Researcher: The target is the catalytic subunit of molybdopterin synthase from Luteolibacter, and the binder is an 80-residue minibinder.

Target: MHIEIHFTFESIQRPAANFPNREIGTELEFQGIVRELENGRALQGLQYEAYEPMARQVLAKHFAELAQIHPCESVIFIHRLGWVPVGEASLYIRVLSAHRGEALSFLAESVNRLKLDVPIWKQVKEP

Starting binder: QNVKVIPLGKVLKIKKGKDVKEISLILIFLLVDEETGEKEIIPFKYDFDVPKDETDKEIKKKTERVSKAFAKNLAELANQ

The predicted pose of the binder on its target:
């Protein structure tokens, strides 16, 4: 499986649709977008921070394990750090696979594992 | 490298909201380089949400699991 893990302080740009082979039958994209209301609070944005060396290591380990369970061809993971305004993406994941079942399962479990033990966190900045 | 990771403590804050409970967790680790004797204190902030009806017992269980995972992963990174 091809694995890419990126952290950026700039707006997330979607990767080009250059697929590795002609056996790809599914492109699944997921974006985590910062919402104006979060848990009853009105926001202008969120501050994202990470411990990047450990976040990269843990994410790579999760994706390698998930590839053994749900064989997919490629994952691209992009997380924006710093100030992310309402309406902009903080998270982008693209999964490529031959069939949709593997990609759907891989993505769902990736998001769950991201929330489990990956040192990426958000803060609501006080005035 | 011969770095040991020692958990020093954790701070847990639970804030109830409309749809979820917001968990703010601070984990504090001491890293000791046993070859040089150098020490470093690393705080991690780790925030996550749980279902509104999640019990305090399950929240504490999850925070303990997270703390152990971070300590293990930090030790693996430090000793690469």
């Amino acid at each position: 499986m091809h694995i890419e893990i990126h952290f950026t302080f700039e707006s997330i740009q979607r990767p080009a649709a250059n697929f590795p082979n002609r056996e790809i039958g599914t492109e699944l994209e997921f974006q985590g977008i910062v919402r104006e209301l979060e848990n009853g609070r009105a926001l202008q944005g969120l501050q994202y921070e990470a411990y990047e060396p450990m976040a990269r290591q843990v994410l790579a380990k999760h994706f390698a394990e998930l590839a053994q369970i749900h064989p997919c061809e490629s994952v691209i993971f992009i997380h924006r750090l710093g100030w992310v305004p309402v309406g902009e993406a903080s998270l982008y994941i693209r999964v490529l696979s031959a069939h949709r079942g593997e990609a759907l399962s891989f993505l769902a479990e990736s998001v769950n594992r991201l929330k489990l033990d990956v040192p990426i966190w958000k803060q609501v900045k006080e005035p | 490298q011969n770095v040991k990771v020692i958990p020093l403590g954790k701070v847990l804050k639970i804030k109830k909201g409309k749809d979820v409970k917001e968990i703010s967790l601070i984990l504090i680790f001491l890293l000791v380089d046993e070859e040089t004797g150098e020490k470093e204190i690393i705080p991690f902030k780790y925030d996550f949400d749980v279902p509104k009806d999640e019990t305090d017992k399950e929240i504490k269980k999850k925070t303990e699991r997270v703390s152990k995972a971070f300590a293990k992963n930090l030790a693996e990174l430090a000793n690469q």

What is the site like?

Modeller: It spans the target's loop from E38 to R41, a helical stretch from P53 to K61, and L114 to K122, which runs from helix through loop into strand. All structures here, and all verdicts on whether binding rises, falls or holds, are computed rather than measured. The starting binder has no reliably placed position on the target.

Researcher: Is swapping K to H at position 18, E to S at 22 and N to L at 73 deleterious to binding?

Modeller: Yes, it is predicted to be. These loop, strand and helix swaps leave the binder without a reliable placement, so contacts cannot explain the drop. The start remains the baseline.

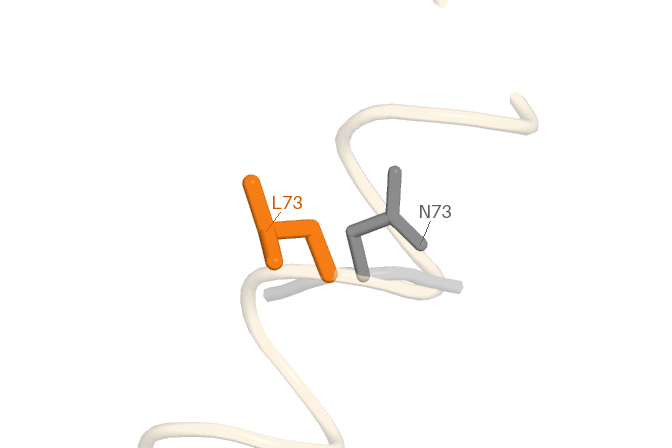
N to L at 73, with the old binder overlaid on the new pose; close-ups show old side chains gray, new ones orange and target residues blue, though none is near enough here. Throughout, dashed lines are the polar contacts of just the one model drawn; the discussion ignores those that don't recur across predictions.

Researcher: Suppose someone swaps D to P at 49 and E to L at 76. Is that an upgrade?

Modeller: No, a predicted downgrade. The third strand and the helix each lose an acid, but the docking stays uncertain and gives no reason. The baseline stands.

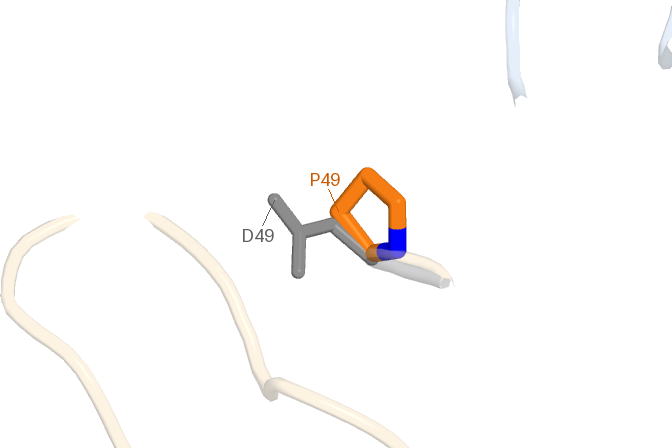
D to P at 49, old binder overlaid on the new pose, with no target residue near enough to draw.

Researcher: I'm worried K to M at 45 and N to F at 73 might wreck binding. Should I be?

Modeller: Yes, binding is predicted to worsen. Adding hydrophobic side chains to the third strand and helix yields no dependable interface to interpret. Neither swap is kept.

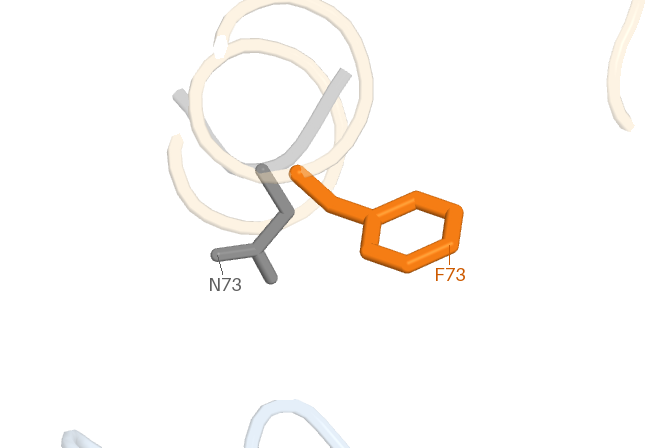
N to F at 73, old binder overlaid on the new pose, with no target residue near enough to draw.

Researcher: Tell me whether Y to E at 46, D to L at 49 and F to V at 70 affect binding.

Modeller: They seem to: predicted binding weakens. The third strand and helix each lose an aromatic ring, but with the placement unresolved I can't blame any contact. We keep the start.

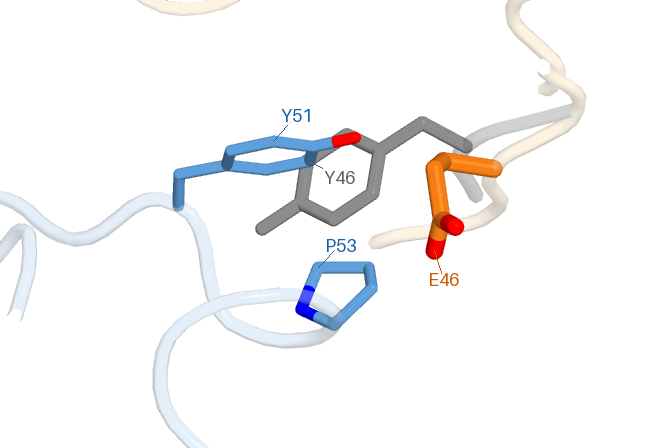
Y to E at 46 with target Y51 and P53, old binder overlaid on the new pose.

Researcher: Is it true that K to L at 18 and D to Q at 47 leave binding unaffected?

Modeller: No, modelled binding rises, and the binder now docks credibly. L18, in a loop, makes a backbone hydrogen bond with target N39 and rests against G40. Q47, in the third strand, grazes target W121, K122 and Q123. Either swap could be responsible, and both enter the baseline.

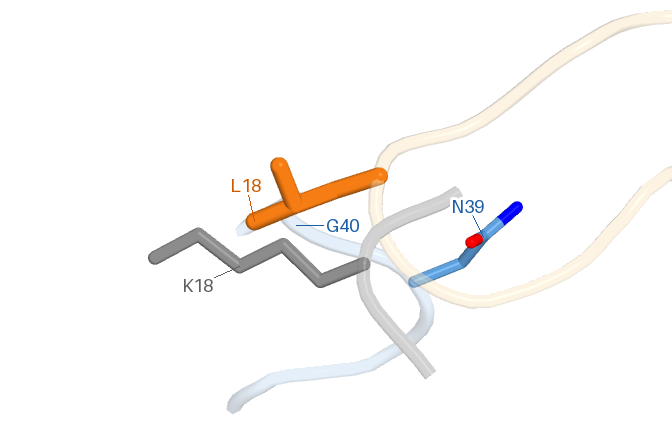
K to L at 18, with target N39 and G40.

Researcher: Does V to Y at 20 make the binder stick better?

Modeller: Yes, predicted binding improves. Valine in this loop already touches target N39 and bonds to it through the backbone. Tyrosine keeps that, and adds contact and a hydrogen bond with target E38, probably thanks to its longer reach and hydroxyl. Binder L74 also meets target M54. Y20 is carried forward.

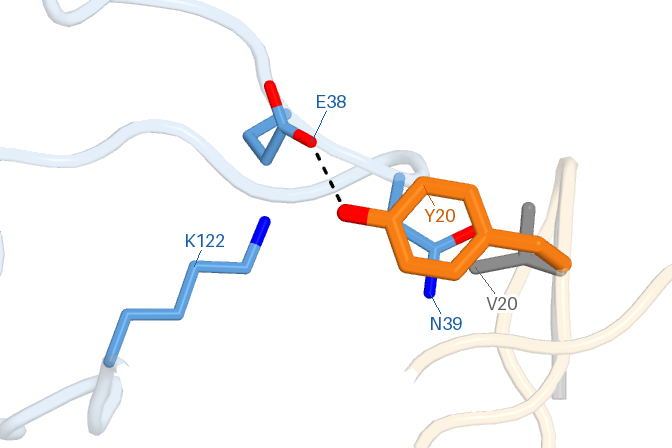
V to Y at 20, with target E38, N39 and K122.

Researcher: Is R to L at 65 with L to A at 77 deleterious?

Modeller: Yes, severely so in the prediction, and the docking becomes unreliable. In the baseline's helix, R65 only brushes target L116, while L77 lies against P53, M54 and Q57. Alanine is probably too small to cover that patch, though the swaps aren't separated. Both are dropped.

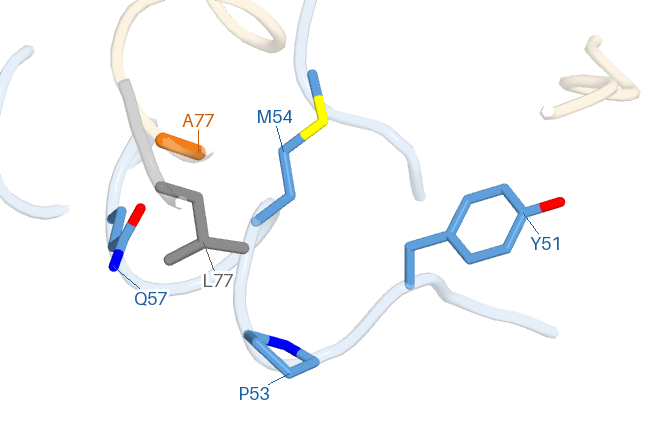
L to A at 77, with target Y51, P53, M54 and Q57.

Researcher: Suppose we take K to R at 15 and I to Q at 42. An upgrade?

Modeller: Yes, a predicted upgrade. In the first strand, K15 sits near the like charge of target R41. Arginine shares that charge but also presses against R41, perhaps because flat guanidinium groups can stack. Position 42, in the third strand, has no lasting target contact either way, and binder F70 loses touch with target D117. The pair joins the baseline with the credit unresolved.

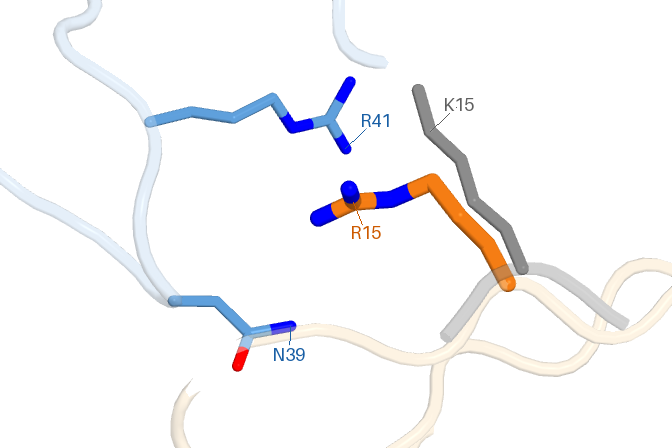
K to R at 15, with target N39 and R41.

Researcher: Should I worry about F to T at 44, F to V at 70 and L to K at 77?

Modeller: Yes, predicted binding worsens sharply and the binder sits differently. Before, strand residue F44 covers target Y51 and M54, helix residue F70 covers M54 and P119, and L77 covers P53, M54 and Q57. Afterwards T44 meets target Q123, V70 meets W121, and K77 holds nothing steadily. Together the swaps seem to dismantle a hydrophobic cluster around target M54. The baseline stays.

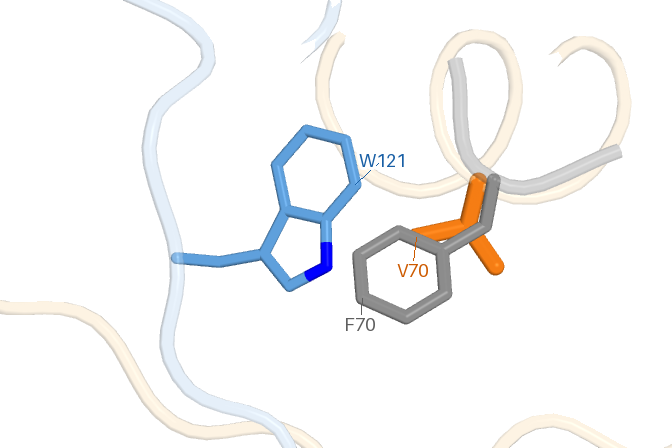
F to V at 70 with target W121, old binder overlaid on the new pose.

Researcher: Tell me whether K to P at 45, Y to R at 46 and L to F at 77 affect binding.

Modeller: They seem to: predicted binding improves. In the third strand, P45 stays against target W121 but gives up lysine's salt bridge to E49 and backbone bond to Y51. Y46 lies on target P119 and W121 and bonds to the V118 backbone; R46 loses that ring contact but bonds to the backbones of both K115 and V118. Arginine's several donors plausibly suit exposed carbonyls. F77 keeps leucine's partners and adds target Y51.

Elsewhere, binder Q47 gains a bond to the target's K122 backbone, and F70 and N73 engage target D117, while Y20 lets go of E38 and K122. All three swaps are kept, and none can be credited alone.

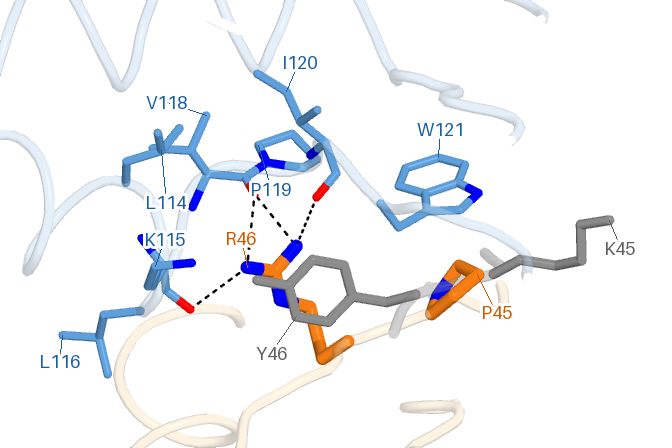
Y to R at 46 and K to P at 45, with target K115, V118, P119, I120 and W121.

Researcher: Is it true that R to E at 15, P to V at 45 and Q to E at 47 leave binding unaffected?

Modeller: No, modelled binding drops steeply. E15 might look like a match for target R41, but it hardly reaches it and loses arginine's bond to the N39 backbone. V45 still touches target W121, and E47 still bonds to the K122 backbone. Binder D49 comes near target E38, which may repel it. The cause is uncertain, and the candidate is discarded.

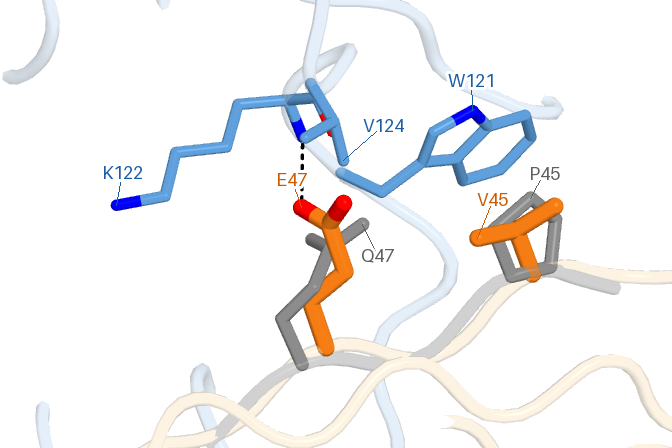
Q to E at 47 and P to V at 45, with target W121, K122 and V124.

Researcher: Do R to K at 15 and Q to T at 47 make it stick better?

Modeller: No, predicted binding is worse. Lysine keeps the like charge near target R41 without arginine's close contact or its bond to the N39 backbone. T47 preserves the bond to target K122, and binder D49 again approaches target E38. Position 15 is a reasonable suspect, though not isolated. The baseline holds.

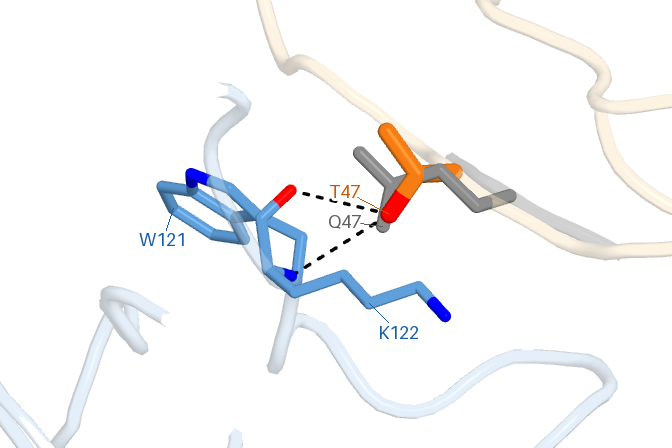
Q to T at 47, with target W121 and K122.

Researcher: Is L to K at 18 deleterious?

Modeller: No, it is predicted to be neutral. Lysine loses some contact with target N39 but keeps the backbone bonds to it and still touches G40. The main chain appears to do the work here, which hints that Q47 mattered more when the two arrived together. L18 stays.

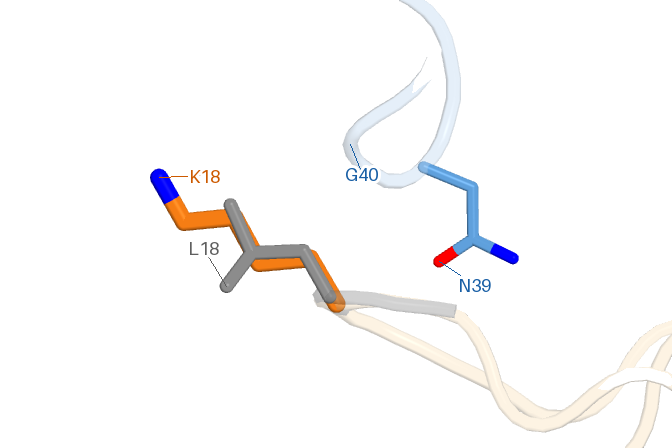
L to K at 18, with target N39 and G40.

Researcher: Suppose someone swaps Q to P at 47. Is that an upgrade?

Modeller: No, a predicted downgrade. Proline touches target W121 but loses the bond to the K122 backbone, as might be expected of a residue with no hydrogen-bond donor. Binder N73 also loses its bond to target K61, while Y20 regains one to E38. Q47 is retained.

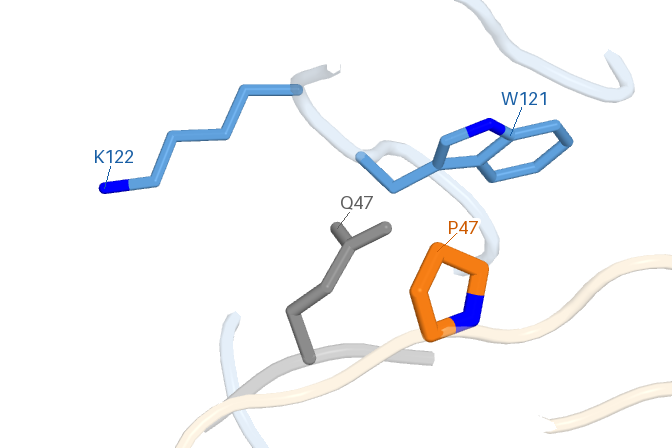
Q to P at 47, with target W121 and K122.

Researcher: I'm worried about V to T at 66 and S to M at 67. Should I be?

Modeller: No, they should enhance binding, by the prediction. In the helix, V66 only skims target L116, whereas the similarly sized T66 settles against it. Position 67 has no stable target contact before or after. Binder F44 gains target M54 and P119, and A69 gains D117, while F70 leaves M54. A small reseating of the binder may explain the gain. Both swaps enter the baseline.

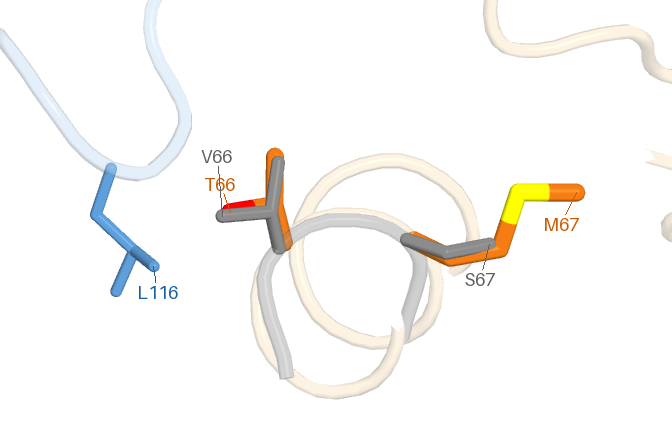
V to T at 66 and S to M at 67, with target L116.

Researcher: Tell me whether R to G at 15 and N to K at 73 affect binding.

Modeller: They seem to: predicted binding weakens greatly. Glycine gives up the contact with target R41. In the helix, N73 hydrogen-bonds to target K61 and to D117's side chain and backbone. K73 still touches V58 and D117, but trades that network for a salt bridge to D117. An amide both donates and accepts, so it probably suits this mixed-charge spot better. Binder F44 and A69 also lose contacts. Neither swap is kept, and either could be at fault.

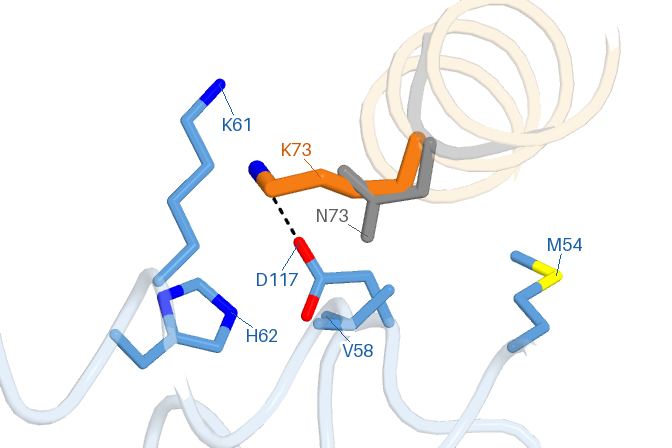
N to K at 73, with target M54, V58, K61, H62 and D117.

Researcher: Which design is best overall?

Modeller: The candidate that introduces T66 and M67, with a confidently modelled interface and far better predicted binding than the start.

Final binder: QNVKVIPLGKVLKIRKGLDYKEISLILIFLLVDEETGEKEIQPFPRQFDVPKDETDKEIKKKTERTMKAFAKNLAEFANQ

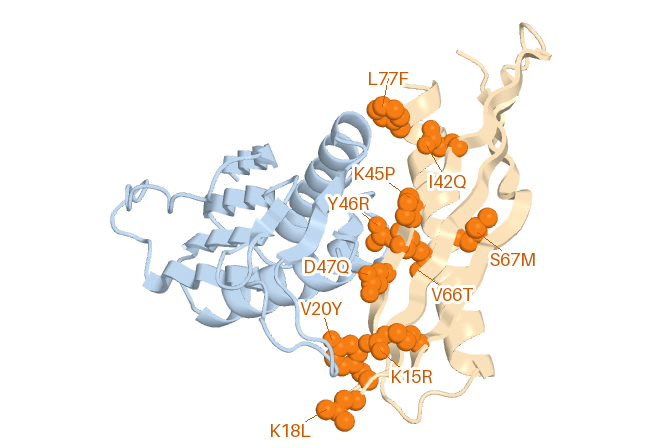
The whole final complex, target pale blue and binder pale orange, with side chains that differ from the start as orange spheres.

Researcher: What does this target want from a binder?

Modeller: The predictions favor large hydrophobic side chains at binder positions 44, 70, 74 and 77, covering target Y51, P53, M54 and P119. Beside them, they favor polar partners: R46 for the backbone of target K115, V118 and I120, N73 for K61 and D117, and E76 for K61. Binder R65, T66 and A69 rest against target L116, with P45 and Q47 along W121 and K122.

At the target's N39 loop, they favor backbone bonds from binder positions 18 to 20, tyrosine at 20, and R15 and E22 beside target R41. Position 18 accepts leucine or lysine.

They disfavor proline at 47 and, judging from combined swaps only, shrinking or charging the hydrophobic cluster and replacing R15 or N73. Charge matching alone looks a poor guide, since both the candidate with E15 and the one with K73 are predicted to bind far worse.